# Side-chain requirements of a minibinder for a DUF4102 domain-containing protein

The target, a DUF4102 domain-containing protein from Pseudomonadota: MPLTDAKIRNTTAQDKRLKLSDGGGLYLLVMPSGVKWWRLKFRVNGKEKLLSLGVYPEVSLKDARNKRDAARKLLADGGGPQCQTSSGKSIWRREYV

The starting design, an 82-residue minibinder: SMLQIKFITKQAEIIESLRKMGPKGFDIEKARNELKNLLKQIKKSGLVSDELFKELEKDLDDFMEFLKYVIEKMKKREAANQ

This is the structural model for those sequences.
């Protein structure tokens, strides 16, 4: 279930950490202190690791999703202009809008 | 805390620097030292709990793994373009 801004704003700190998942490995970690961290799960050599993407609300839900997508592309192929073969034209051309 | 936000913001800046410079121009040891220095400042500040500080230390370790892994992917991609 993807997050909404309303869900995030309405989630308050508890005695234990809360994980609010958005998908694609992205989640918001709500600490007992009240700090809300954006985290992205990723794997290296079969081991799951966590990348910090920022602190809510300075990093918005939209910003976190963009950061997730950028980080996932870096992990997949180094983040260059090369596209998957699905585009077919030029490996350096990326954006069609 | 502001120092915590600075630590996380610096990580984002480092990722963008890597994207712009490519793997051969990027100084990973300089990046590590900048983040370690921020962690030292956070520790000295006393503004974060011991539990949170341990999380930030683990975040640094995981971030360094991210950088190393991405650099290897970038180098592999560049080699394939030879």
């Amino acid at each position: 279930m993807p997050l909404t801004d309303a869900k995030i704003r309405n989630t308050t700190a508890q005695d234990k950490r809360l994980k609010l998942s958005d998908g694609g490995g992205l989640y918001l970690l709500v600490m007992p202190s009240g700090v809300k961290w954006w985290r992205l799960k990723f794997r290296v050599n079969g081991k799951e690791k966590l990348l910090s993407l920022g602190v809510y609300p300075e990093v918005s839900l939209k910003d976190a999703r963009n950061k997730r997508d950028a980080a996932r592309k870096l992990l997949a192929d180094g983040g260059g202009p090369q596209c998957q073969t699905s585009s077919g034209k030029s490996i350096w051309r990326r954006e069609y809008v | 805390s502001m120092l915590q936000i600075k630590f996380i913001t610096k990580q984002a800046e480092i990722i963008e620097s890597l994207r712009k410079m490519g793997p051969k121009g990027f100084d990973i040891e300089k990046a590590r030292n900048e983040l370690k220095n921020l962690l030292k400042q956070i520790k000295k500040s006393g503004l974060v709990s011991d539990e949170l500080f341990k999380e930030l230390e683990k975040d640094l370790d995981d971030f360094m793994e991210f950088l190393k892994y991405v650099i290897e992917k970038m180098k592999k991609r560049e080699a394939a373009n030879q």

The site spans the target's strands, which present W37, R39 and L51, and a helix bearing L74 and L75, followed by a glycine-rich loop. The binder lays helix 3 along this surface, with further contacts from helix 1. All structures and outcomes are computed rather than measured, each effect coming from a comparison of predicted interfaces.

## The face along the target's strands

The first mutant is I8Y+T9W. Binder I8 rests against target G54, while T9 only grazes target E58. The model suggests that the pair leaves affinity lower than before. Y8 meets target W37 and G54 and hydrogen-bonds to S52, and W9 reaches target Y96. However, the binder shifts, and its D62 loses target K49 and L50. The larger rings may displace it, though neither can be blamed separately.

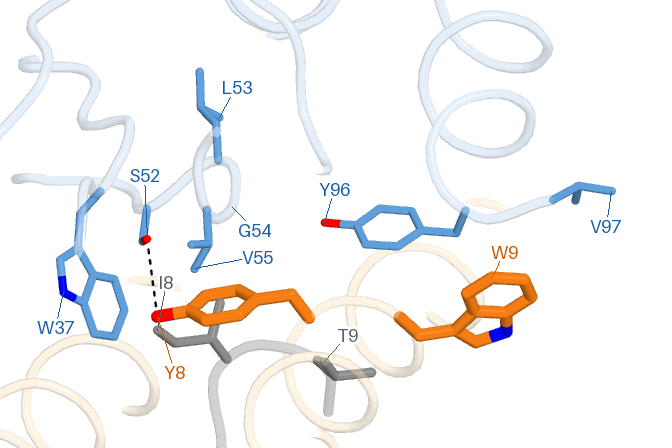
I8Y+T9W near target W37, S52, G54 and Y96, with old side chains in gray, new ones in orange and target residues in blue. These views use one predicted model apiece and draw its polar contacts as dashes; a bond that most other predictions lack is treated as absent in the text.

D62E lengthens an aspartate that lies against target K49 and hydrogen-bonds to the backbone of L50. Following this substitution, the target is expected to be bound far more weakly than by the starting design. The binder can no longer be placed reliably, so any explanation is tentative, but the backbone bond may need the shorter reach of aspartate.

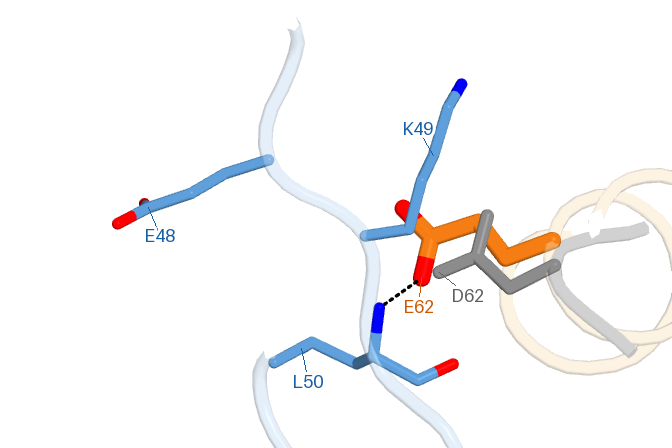
D62E beside target E48, K49 and L50.

E55N replaces a glutamate that forms salt bridges with target R17 and R39. Carrying it, the modelled complex appears far less stable than the starting one. N55 finds no lasting partner, probably because a shorter, neutral side chain cannot hold the arginines.

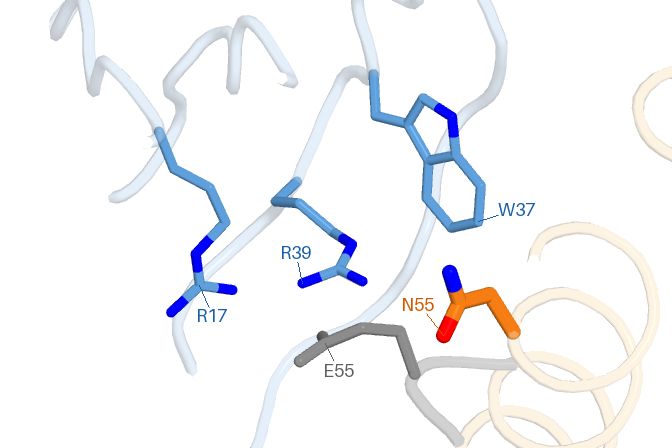
E55N with target R17, W37 and R39.

## The hydrophobic centre and its surroundings

F66S removes a ring nestled among target F42, L51, A71, L74 and L75. The model suggests that affinity rises, and this mutant becomes the best design so far. S66 hydrogen-bonds to the backbone of target L50, and the binder moves, bringing helix 1 against target S33, V35 and S52 while giving up the bridge from its E55 to target R39. The gain may owe more to this rearrangement than to serine itself.

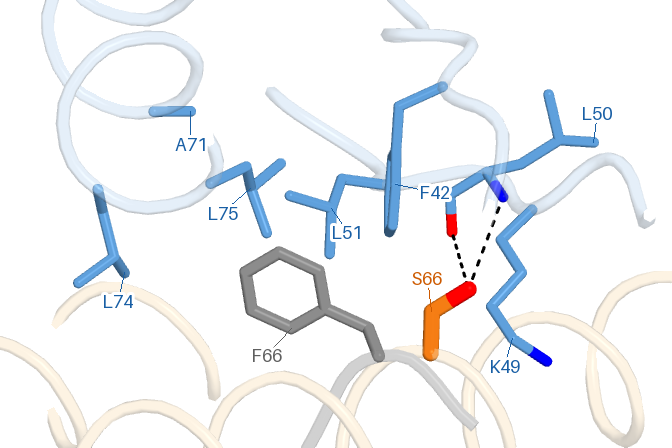
F66S among target F42, L50, L51, A71, L74 and L75.

On that background, F63L shrinks a residue now touching target S52. The target is predicted to be bound better than with F66S alone, and both substitutions are carried forward. L63 sits against target L51, and the binder moves again, so that its A12, I15 and R19 meet target L53, L51 and L74, respectively. The smaller hydrophobic side chain plausibly lets helix 1 settle closer.

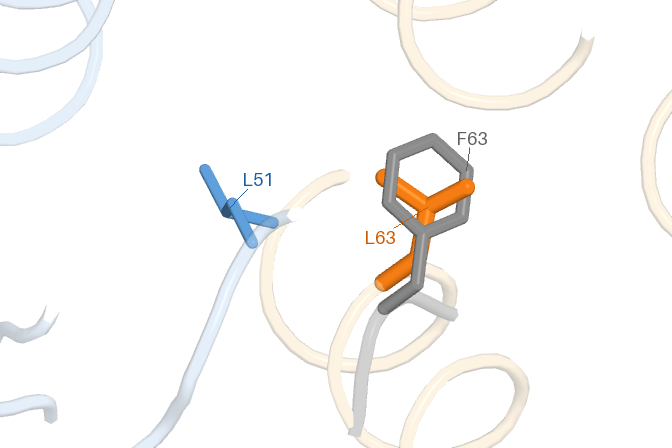
F63L beside target L51, with the old binder laid onto the new pose.

E13Q neutralizes a helix 1 residue with no persistent target contact. The computed complex appears about as stable as that of the best design so far, and E13 is retained. Glutamine also stays clear of the target, which probably explains the indifference.

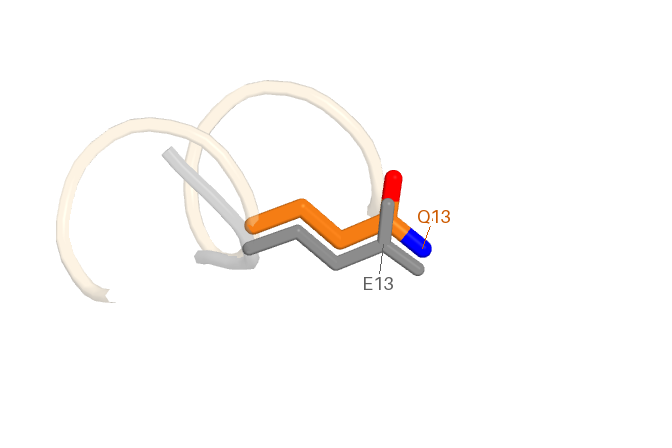
E13Q, with no target residue near enough to draw.

## The rim at the target's helix and glycine-rich loop

R19I+E78T changes an arginine lying against target L74 and a glutamate with no regular partner on the target. The model suggests that affinity falls far below its previous level. I19 only brushes target A70 and L74, and T78 remains unengaged. The binder shifts, gaining a salt bridge from its E16 to target K67 but losing the hold of its K73 on target A76. Lost reach at position 19 is a plausible cause, although this pair does not isolate it.

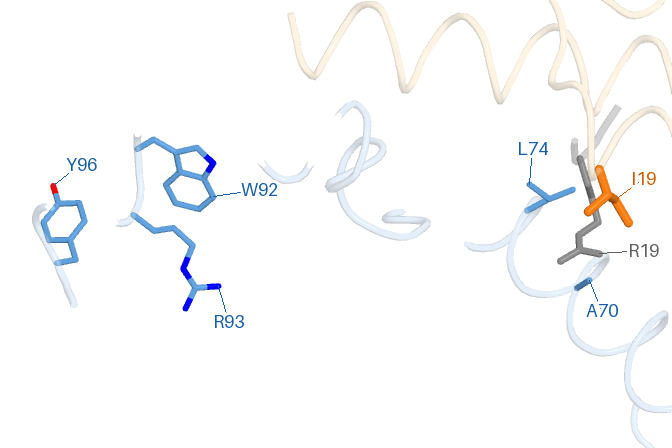
R19I, from R19I+E78T, near target A70, L74, W92, R93 and Y96.

Y69I replaces a tyrosine spanning target V44 and L75. Following it, the target is expected to be bound far less well than by the best design so far. I69 keeps only target V44, and binder K73 loses target L75 and A76. Hydrophobicity alone seems insufficient here without the ring's reach.

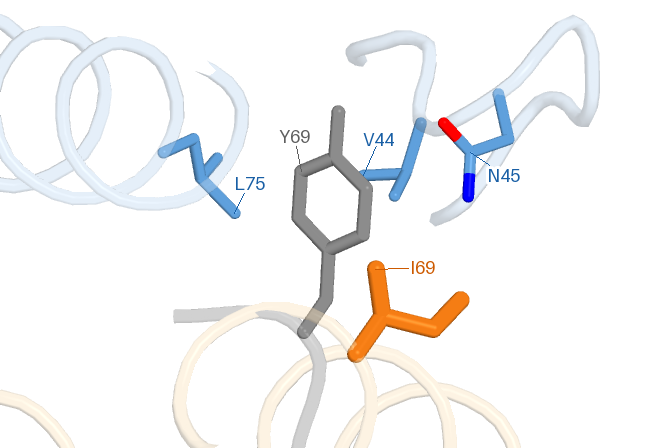
Y69I with target V44, N45 and L75.

R77K alters an arginine resting on target G80. With lysine, the modelled complex appears less stable. K77 merely skims target D77, G79, G80 and P81. Since the charge is conserved, the likely loss is the flat guanidinium group, which can lie against exposed backbone.

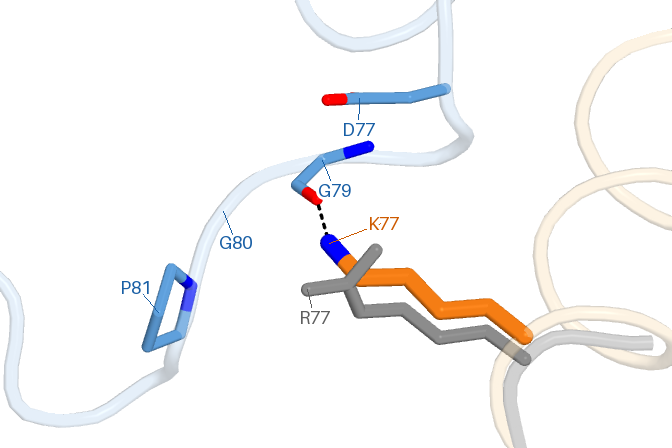
R77K beside target D77, G79, G80 and P81.

K76A trims a lysine that makes no sustained contact with the target. The model suggests lower affinity than before. A76 of the binder is equally unengaged, but its Y69 loses target L75. The contacts do not explain this indirect effect.

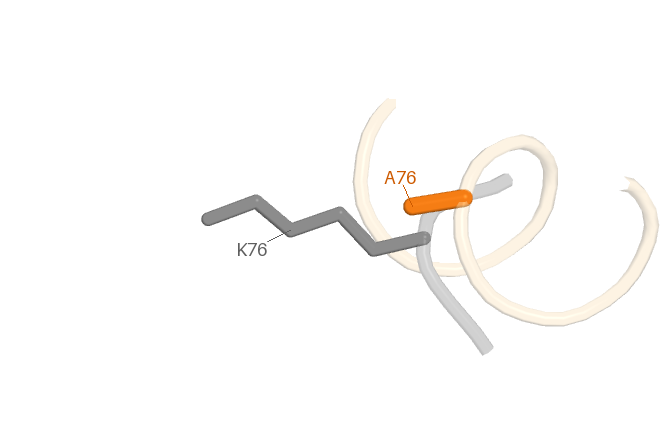
K76A, with no target residue within drawing distance.

R19I is next made alone, again replacing the arginine against target L74. The target is predicted to be bound far more weakly than by the best design so far, which remains F63L+F66S. I19 again scarcely reaches target A70 and L74, the binder shifts, and its D62 loses the backbone bond to target L50. R19I thus suffices for a large predicted loss without E78T, probably because isoleucine is too short.

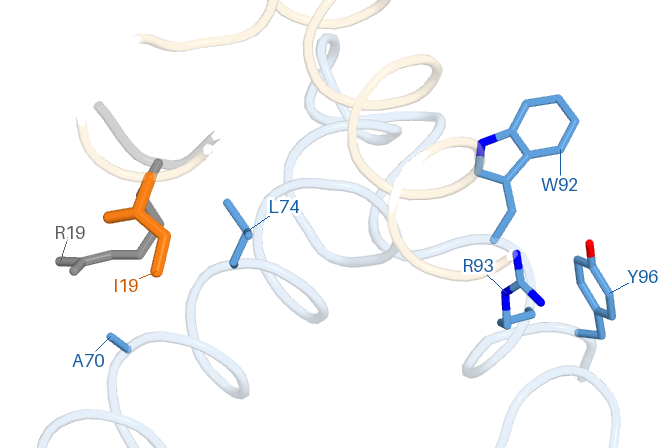
R19I alone, near target A70, L74, W92, R93 and Y96.

## The patches around target W37 and L74

Q4M+S66F replaces a glutamine that grazes target W37 and returns position 66, now touching target F42, to phenylalanine. Carrying both, the computed complex appears more stable, and this mutant becomes the best design so far. M4 lies against target W37, while F66 again fills the space among target F42, L51, A71, L74 and L75. Both plausibly bury more nonpolar surface, but their contributions cannot be separated. Serine was favored while the binder carried Q4 and F63, so the preference at 66 may depend on its neighbours.

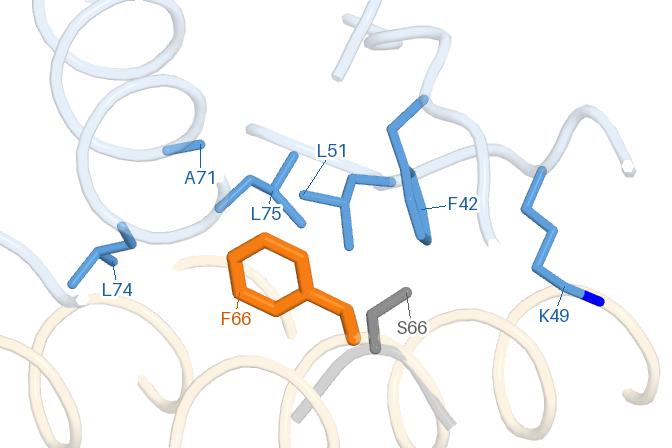
S66F, from Q4M+S66F, among target F42, L51, A71, L74 and L75.

R19K exchanges the arginine on target L74 for another long, basic residue. The model suggests that affinity stays about where it was, and R19 is kept. K19 preserves the contact with target L74, which supports the inference that this position needs length, and perhaps charge, more than arginine specifically.

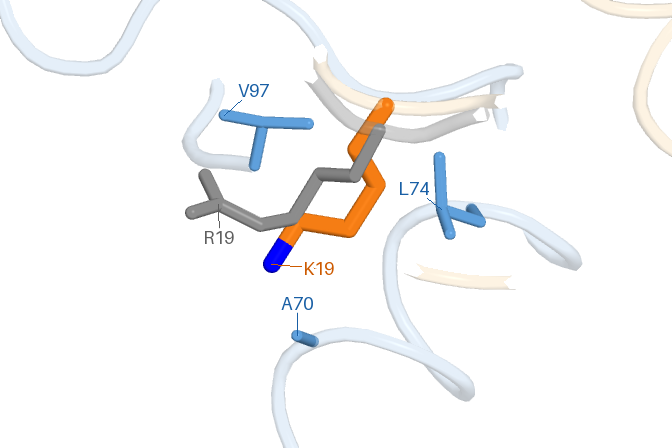
R19K near target A70, L74 and V97.

## The region of target R39 and the binder's C-terminus

A12D+D59Y changes an alanine against target L53 and an aspartate salt-bridged to target R39. Following these substitutions, the target is expected to be bound less well than by the best design so far. The binder shifts, with D12 bridging to target K67 and touching W92, and Y59 hydrogen-bonding to target R39 and touching L50. These gains may not repay the lost bridge to R39 or the displacement of binder I5 and I8 from target V55. Either substitution could be responsible.

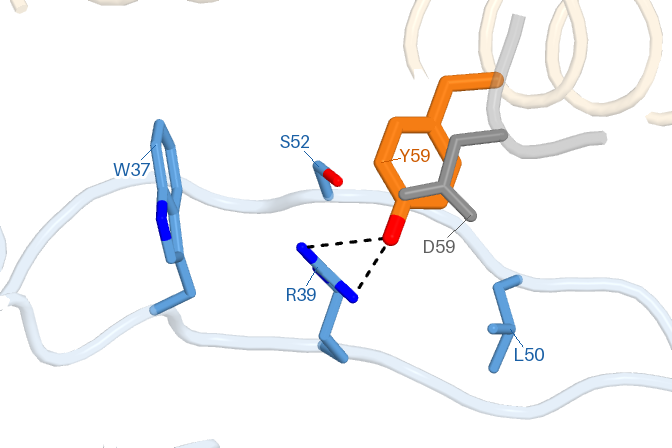
D59Y, from A12D+D59Y, with target W37, R39, L50 and S52.

N81K adds a charge near the binder's C-terminus, where asparagine has no stable target contact. The modelled complex appears about as stable as before, and the substitution is not adopted. K81 gains no lasting partner either, suggesting that the position contributes little.

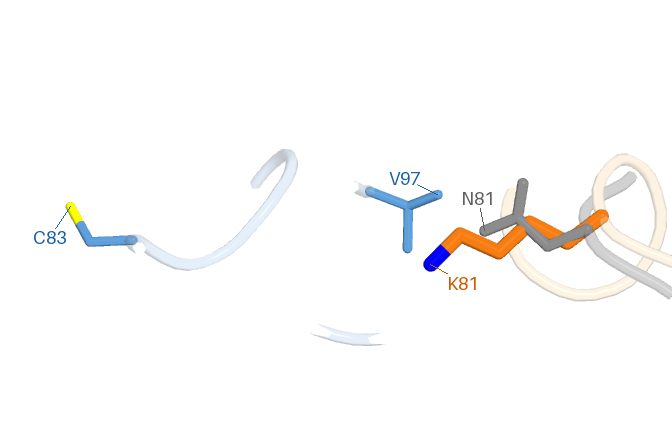
N81K with target C83 and V97.

D59W+R77Y replaces the aspartate paired with target R39 and the arginine on target G80. The model suggests that the pair lowers affinity. W59 lies against target W37 and R39, and Y77 against target G80 and P81, but binder E55 loses its bridge to target R39 and binder L56 loses target W37. Tryptophan may crowd this region while removing a useful charge, although its effect is not separated from that of R77Y.

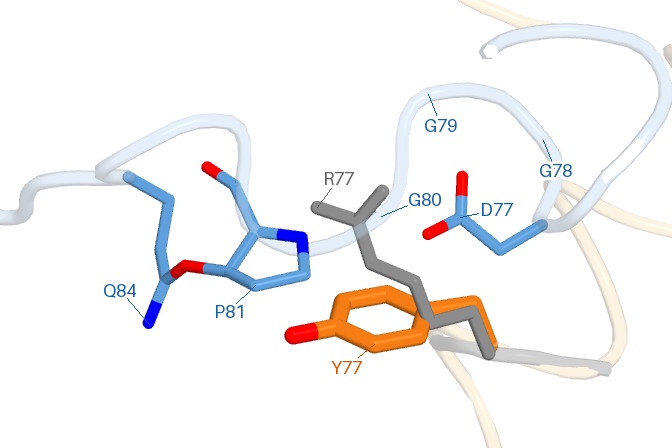
R77Y, from D59W+R77Y, beside target D77 to P81 and Q84.

## The interface as a whole

The best design overall differs from the start by Q4M+F63L and is predicted to bind far better, with a confidently modelled interface.

Its sequence: SMLMIKFITKQAEIIESLRKMGPKGFDIEKARNELKNLLKQIKKSGLVSDELFKELEKDLDDLMEFLKYVIEKMKKREAANQ

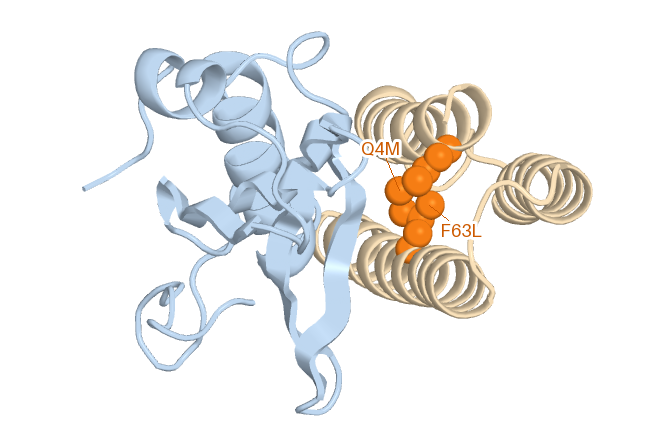
The final complex, with the target in pale blue, the binder in pale orange and the side chains changed by Q4M+F63L as orange spheres.

The predictions favor a hydrophobic centre with charged flanks. On binder helix 3, acidic E55 pairs with target R17 and R39, D59 with target R39, and D62 and E65 with target K49, while D62 also bonds to the backbone of target L50. Leucine is preferred to phenylalanine at binder position 63, at least alongside S66. Binder M4 and F66, supported only as a pair, cover target W37 and the hydrophobic patch around L51. At the rim, the favored binder residues are a long arginine or lysine at 19, tyrosine at 69, arginine at 77 and, for unclear reasons, lysine at 76. Positions 13 and 81 tolerate the polar substitutions tried.

The predictions disfavor lengthening binder D62, making E55 short and neutral, and placing isoleucine at 19 or 69. Large aromatics at 8, 9, 59 and 77 also warrant caution, although each appears only in a double substitution. In those mutants, new local contacts come with the loss of established ones elsewhere.